# Editing an antibody against a Holdemania acyl carrier protein

The target is an acyl carrier protein from Holdemania, and the binder is an antibody Fv. All structures and outcomes here are computed predictions, not measurements.

Target sequence: MIEKILAIITEVTGQPQLTLQTDLVRDLQLNSFDVVNIIIAFENEFGIEIETREIRHIQKIKDIADYLEKLGLHD

Starting design: VH: QVQLVQSGAEVKKPGASVKVSCKASGYTFARYAISWVRQAPGQGLEWMGWIVARYEITSYNQKLQGRVTMTTDTSTSTAYMELRSLRSDDTAVYYCARGLTPRTPIMAYWGQGTLVTVSS VL: DIVMTQSPDSLAVSLGERATINCKSSQSLFSISPQKDALTWYQQKPGQPPKLLIYWASTRASGVPDRFSGSGSGTDFTLTISSLQAEDVAVYYCQSLYGDDYTFGQGTKLEIK

In silico complex, binder last:
């Protein structure tokens, strides 16, 4: 799960050397539009629909992993 | 063909509100952001904000002092921009624009513009 | 806030000659994701909406003639028209796409000398 999450974010952002503690805005300098595009990539990969309110809580890569785990999506 | 067709010109008094529509066709409306840009007569371009249609997630130009609200109606493929507490210096042509790709807000496709005149 | 300053405010160039328009930002526009400069150029003819010319500082949009090129990095950017045509008479705008600050430059009016 974690390796797949990091690979998707690397593919979307072009940024290597990501960890669960990586902050999307502070560390990767993503704007709000970039964050939404990352979420859409996860929706497409996992065949899910992420609620708008949950997008507001995403700051670190770990937050995406925690949300997918809450939905019961495991490797 | 991507098309963005805007509502007609409007004349407003100071203190009123205006809501401009932007009807999209020729693509999957929900997947793209719509940006709004205005241009006062004889002046340059001013970015107002964008909205991601699917989520209605917005980013606004803070210089508009919270007077702007952007919304979408995916059932009619229409974006809306509402500007409140109008002043005479809000007189401008208002444009909507769609991003080049779902992943960028680079404004590749533009509506025809809507003239909003604010006069006492 | 990012301030975008174009120079000159206006210029006149003879047909077939090179036109150069500069854009300077108050801070670097280099975006780590996607490792490109977040600078866009638009052309606007009278009575028309803007038209996308160049994005990511140097990538030409589809349908834009190859006489248009963008260059520069960081804070200093240039739009070049290598051989001016009559239809290139317009106002040209640069725009930041860095972060959530999408500020336009003030515009540069290009005329035939």

Residues are numbered sequentially along each chain, without an antibody numbering scheme.

The starting design sets its heavy chain against a helical, largely hydrophobic surface. Heavy A33, W50, V52 and P105 surround target F33, while heavy I57 lies against target V36 and T52. Heavy R54 and Y55 engage target E43, and heavy R103 meets target N37. The light chain adds hydrogen bonds around target T13, Q15, N31 and S32. This design is the current lead at the outset.

## Light S33T/G99Q

Would swapping the current lead for light S33T/G99Q improve predicted binding?

Result: No, it is a lateral change. Light S33 hydrogen-bonds to the target T13 backbone; threonine keeps a hydroxyl and bonds to the target L28 backbone instead. Light Q99 only grazes the target, losing the glycine's backbone bond to target N31. Gains and losses may cancel, and neither edit is kept.

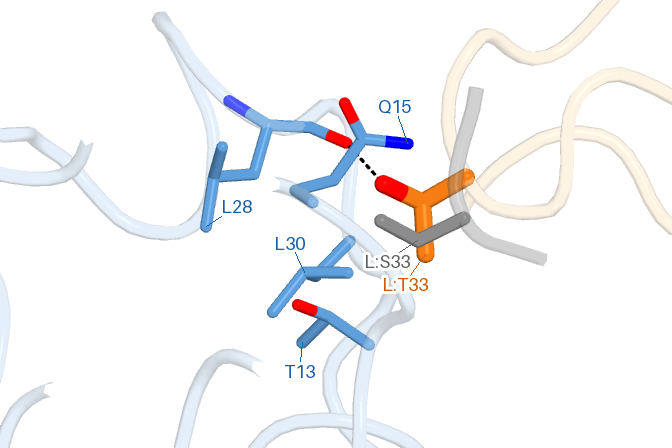
Light S33T near target T13, Q15, L28 and L30, with the old side chain gray, the new one orange and target residues blue. Only one of the repeated predictions is pictured each time, with dashes for its possible hydrogen bonds; the text counts only contacts that most of the models share.

## Heavy W50Y/R54D

Would you expect heavy W50Y/R54D to destabilise the complex?

Result: Yes, the complex is predicted to be destabilised. The mutant has no reliable pose, so its contacts are unknown. Tyrosine offers less surface than heavy W50 lays against target S32 and F33, and aspartate could repel target E43, the salt-bridge partner of heavy R54. The current lead stays.

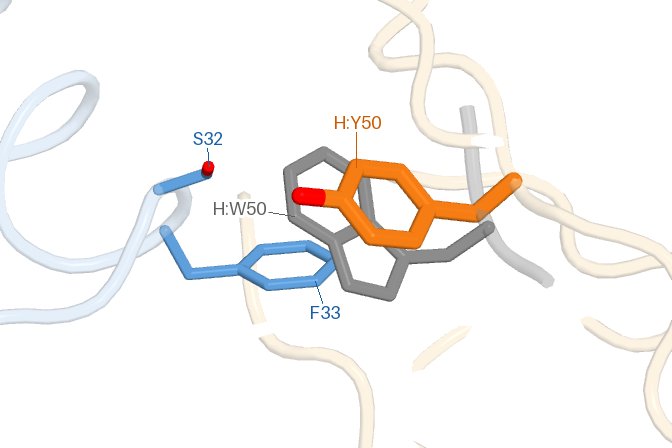
Heavy W50Y beside target S32 and F33.

## Heavy R54H and light D100L

How does binding shift, if at all, with heavy R54H and light D100L?

Result: Predicted binding shifts downward, and the mutant cannot be placed with confidence. Histidine is shorter than arginine and mostly neutral, probably a poorer partner for target E43. Leucine cannot reproduce the side-chain hydrogen bonding of light D100 at target S32. Both edits are dropped.

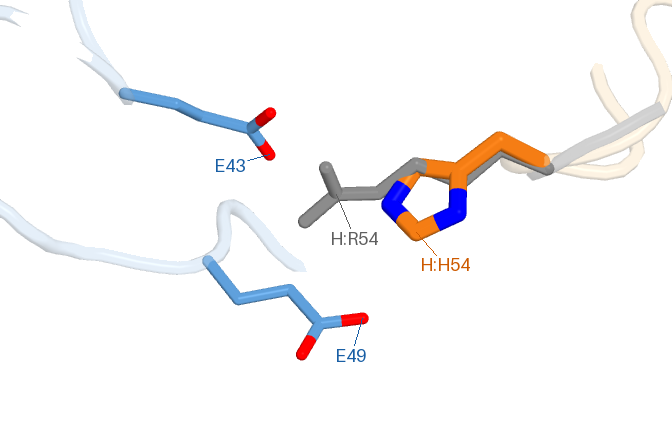
Heavy R54H with target E43 and E49.

## Heavy P105L and light D37Y

Does heavy P105L with light D37Y improve recognition of the target?

Result: Yes, predicted recognition improves, and this mutant becomes the current lead. Leucine rests against target F33 as proline did, light 37 makes no steady target contact before or after, and heavy V52 loses touch with target V36. These contacts do not explain the gain.

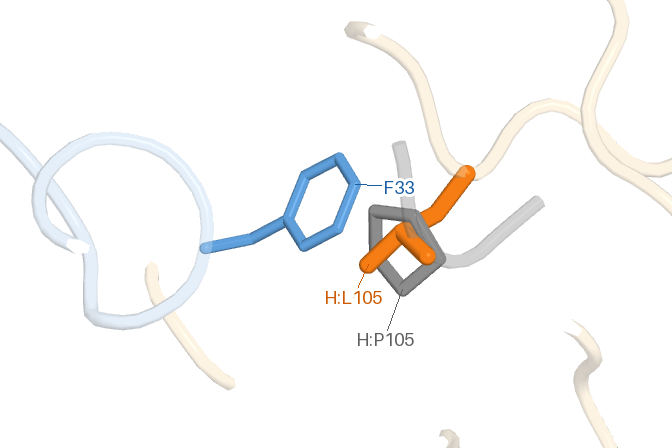
Heavy P105L against target F33.

## Heavy Y55V/L105F and light I32Y

With heavy Y55V/L105F and light I32Y, would you call the binder stronger or weaker?

Result: Much weaker, by prediction, with no trustworthy pose. Valine lacks the ring and hydroxyl with which heavy Y55 covers target I40 and bonds to target E43. The new aromatics may also crowd their sites, heavy 105 at target F33 and light 32 near target L28 and Q29. None is kept.

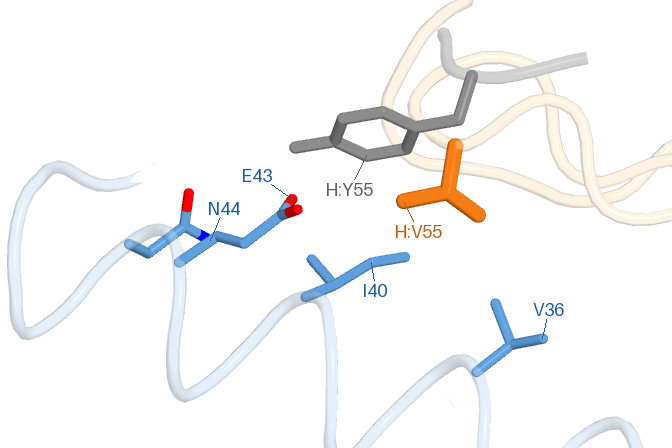
Heavy Y55V, laid onto the earlier design's pose, near target V36, I40, E43 and N44.

## Heavy L105P and light S31E/I32K

Is heavy L105P with light S31E/I32K something I'd regret ordering?

Result: No, predicted binding improves greatly, making this the current lead. Proline returns to heavy 105, still against target F33. Light K32 lies against target G14, giving up isoleucine's contacts with target Q15, L28 and Q29. Light E31 brushes target N31, where serine brushed target Q29.

The pose shifts too. Heavy W50 and Y55 gain target V36, and heavy R54 forms a salt bridge with target E43, while light G99 loses its bond to target N31 and heavy R103 lies less closely against target N37. Better seating of the heavy chain may explain the gain, but no single edit can be credited.

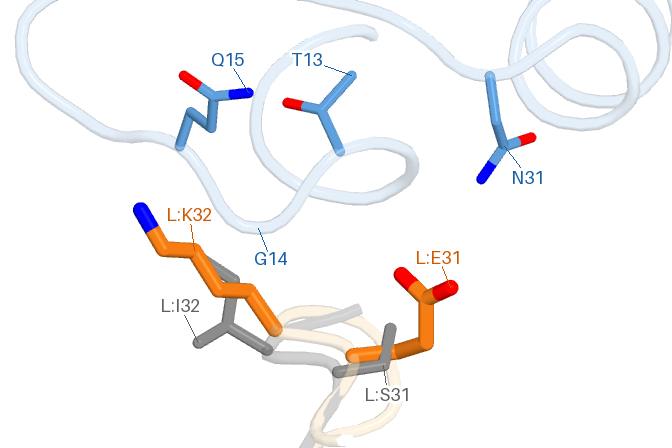
Light S31E/I32K near target T13, G14, Q15 and N31, with the old binder laid onto the new pose.

## Heavy Y55A/I57L

Would heavy Y55A/I57L be a better hit than the current lead?

Result: No, a large setback is predicted, and the pose is uncertain. Heavy Y55 now spans target V36, I39, I40 and E43, hydrogen-bonding to the last. Alanine would leave most of that surface uncovered, and leucine may fit target V36 differently from heavy I57. Neither edit is carried forward.

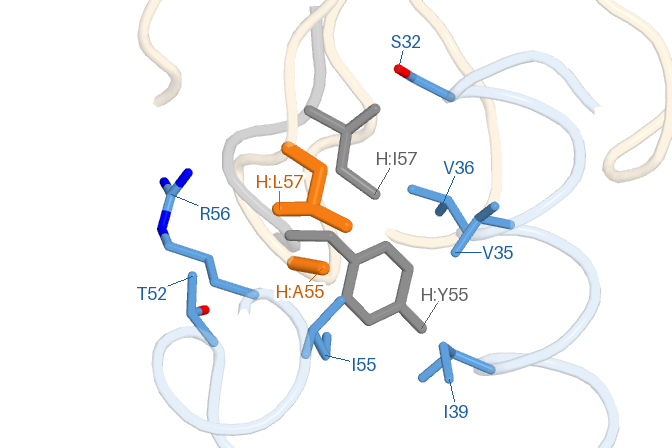
Heavy Y55A/I57L among target V35, V36, I39 and T52.

## Heavy I57P and light S33T

Is heavy I57P with light S33T likely to destabilise the complex?

Result: Yes, severely, according to the prediction, and no dependable pose emerges. Proline could distort the backbone where heavy I57 meets target V36. Light S33 now bonds to the backbone of target E11 and V12, so threonine, tolerated in an earlier mutant, faces different surroundings. The current lead stands.

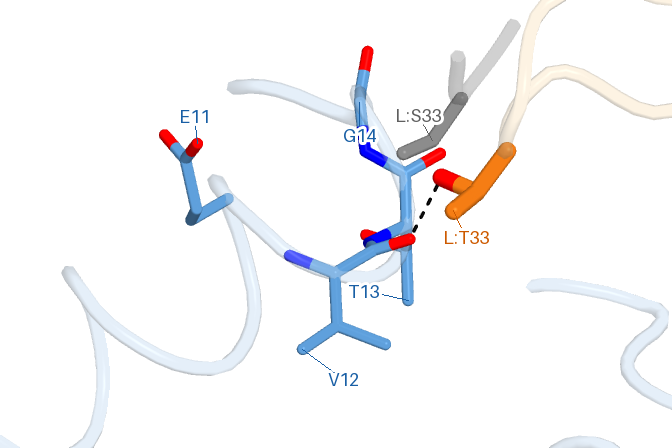
Light S33T beside target E11, V12, T13 and G14.

## Heavy A33G/P105I

Which way does binding move with heavy A33G/P105I?

Result: It is predicted to move sharply downward, so the mutant is set aside. Glycine loses alanine's contact with target F33, isoleucine keeps proline's, and heavy R103 slips off target I40. Removing a methyl group may loosen the pocket around target F33, though the change at heavy 105 could also contribute.

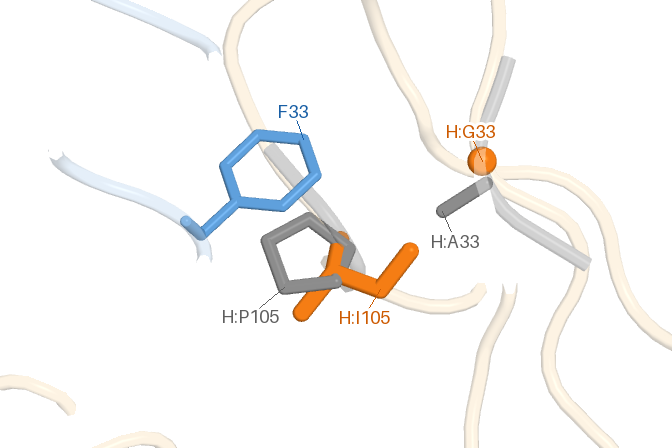
Heavy A33G/P105I around target F33.

## Heavy R54L/I57V

Does heavy R54L/I57V confer improved recognition?

Result: No, modelled recognition worsens. Leucine gives up the salt bridge to target E43 and merely skims target T52. Valine preserves the contact of heavy 57 with target V36, which heavy V52 now also touches. The lost charge pair is the likelier cause, consistent with the earlier heavy 54 mutants. The current lead is unchanged.

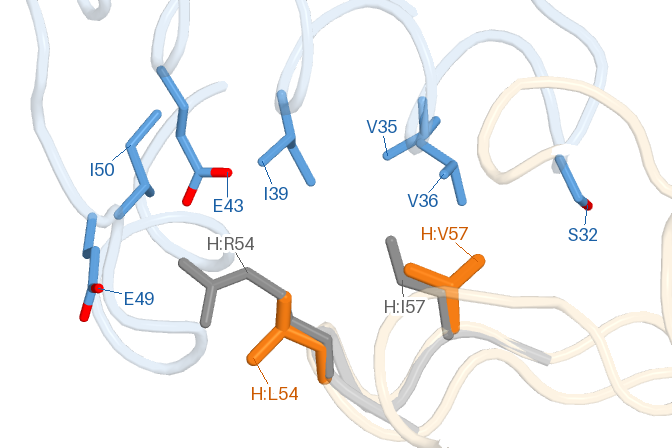
Heavy R54L/I57V near target V36, I39, E43 and E49.

## Heavy W50R and light S33H

Would heavy W50R with light S33H make a stronger or weaker binder?

Result: Far weaker in the prediction, without a credible pose. Arginine would bring a charge to where heavy W50 covers target S32, F33 and V36. Histidine may be too large to sit against the target backbone as light S33 does. Both edits are discarded.

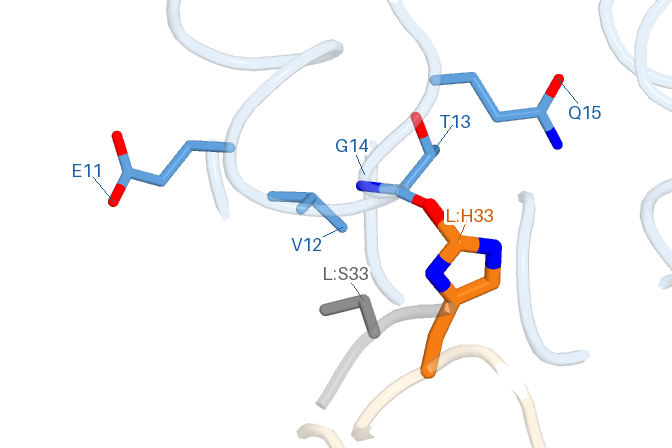
Light S33H alongside target E11 through Q15.

## Heavy I57L/S59Y/P105N

Would I regret ordering heavy I57L/S59Y/P105N?

Result: Probably; predicted binding gets much worse. Heavy 57 moves from target V36 to target T52 and I55, tyrosine at heavy 59 presses on target S32 where serine scarcely reached, and asparagine replaces proline against target F33. Heavy V52 and R103 gain contacts, but light S33 loses its bond to target V12. That loss, or a polar amide against the target's ring, may outweigh the gains. Nothing is kept.

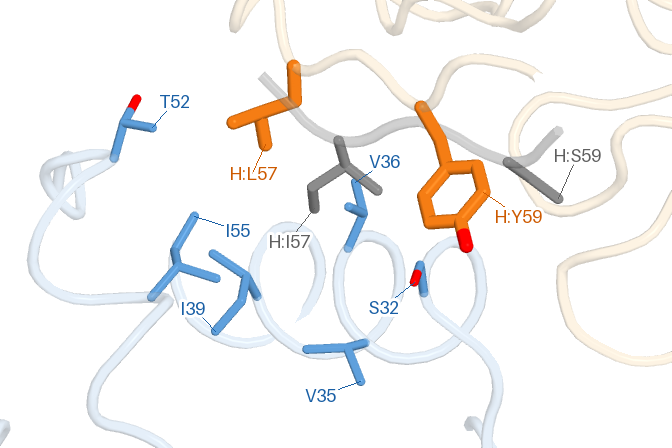
Heavy I57L/S59Y near target S32, V36, T52 and I55.

## Heavy V52L/R103S and light S33Y

Would trading the current lead for heavy V52L/R103S with light S33Y improve our hit?

Result: No, it is a major predicted setback, with the pose unresolved. Leucine adds bulk at target F33, serine lacks the reach of heavy R103 across target I40, and tyrosine may not fit against the target E11 and V12 backbone. Any of these could matter, and all are dropped.

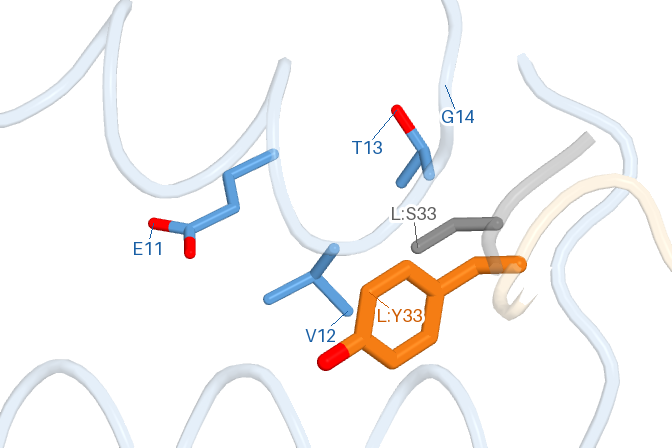
Light S33Y next to target E11 through G14.

## Heavy R103K and light K32R

Would you expect heavy R103K with light K32R to destabilise the complex?

Result: No, the complex is predicted to be stabilised, and this mutant becomes the current lead. Both edits preserve a long, positive side chain. Heavy K103 retains the backbone bond to target N37 and the contact with target I40. Light R32 extends lysine's contact with target G14 to target Q15, which may help, although the edits are not tested separately.

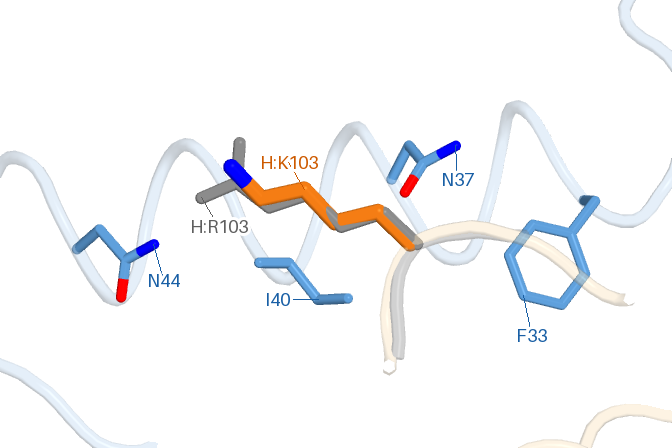
Heavy R103K near target F33, N37, I40 and N44.

## Light R32Y/G99P

How does binding shift with light R32Y/G99P?

Result: Predicted binding falls steeply. Tyrosine only brushes target T13 and G14, where arginine lay against target G14 and Q15. Proline sits closer to target N31 than glycine did, but light D100 loses close contact with target N31 and S32, and heavy V52 leaves target F33. The edits seem to unsettle their neighbours, and neither is kept.

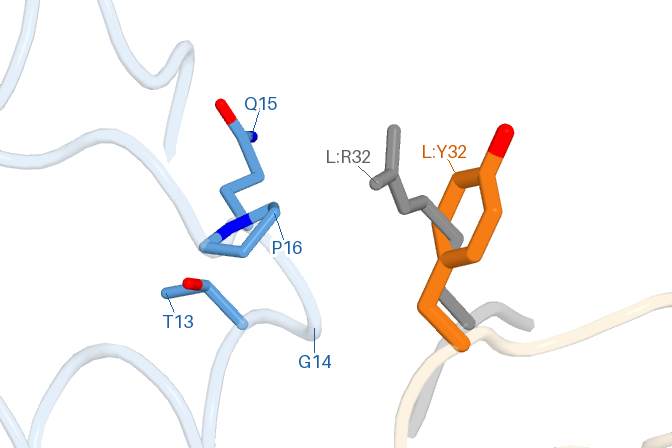
Light R32Y by target T13, G14, Q15 and P16.

## Heavy A33G/T104P and light G99F

Does heavy A33G/T104P with light G99F improve recognition?

Result: No, predicted recognition is far worse, and no pose is convincing. Glycine again removes the methyl group facing target F33. Heavy T104 and light G99 make only glancing contacts, with target F33 and N31 respectively, but proline and phenylalanine could reshape their loops. The current lead holds.

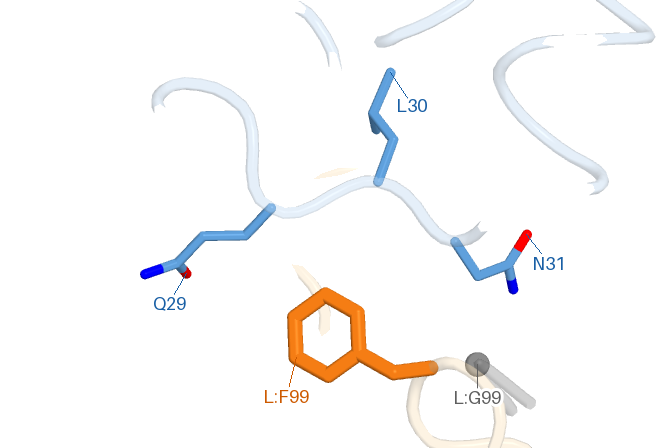
Light G99F near target Q29, L30 and N31.

## What this target wants from a binder

The best design carries heavy R103K and light S31E/I32R/D37Y, with heavy P105 restored. It is predicted to bind far better than the start, through a confidently modelled interface.

Final design: VH: QVQLVQSGAEVKKPGASVKVSCKASGYTFARYAISWVRQAPGQGLEWMGWIVARYEITSYNQKLQGRVTMTTDTSTSTAYMELRSLRSDDTAVYYCARGLTPKTPIMAYWGQGTLVTVSS VL: DIVMTQSPDSLAVSLGERATINCKSSQSLFERSPQKYALTWYQQKPGQPPKLLIYWASTRASGVPDRFSGSGSGTDFTLTISSLQAEDVAVYYCQSLYGDDYTFGQGTKLEIK

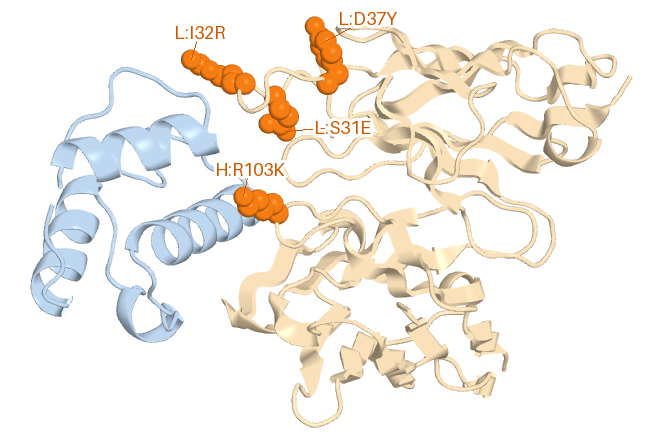
The final complex, with the target pale blue, the binder pale orange and side chains that differ from the start as orange spheres.

Every mutant combines edits, so preferences at single positions are inferences. The predictions favor a snug nonpolar pocket for target F33, built from heavy A33, W50, V52 and P105, with heavy I57 against target V36. They favor tyrosine at heavy 55, spanning target V36, I39 and I40, and arginine at heavy 54, with both engaging target E43. A long, basic residue suits heavy 103 over target I40.

On the light chain, they favor a long, basic residue at 32 beside target G14, a small hydroxyl at 33 for the target backbone, and aspartate at 100 for target S32. Light E31 and Y37 arrive in improved mutants, but their roles are unclear.

The predictions argue against removing the charge at heavy 54, shrinking heavy 33, 50 or 55, placing aromatics at light 32 or 33, and putting proline or phenylalanine at light 99.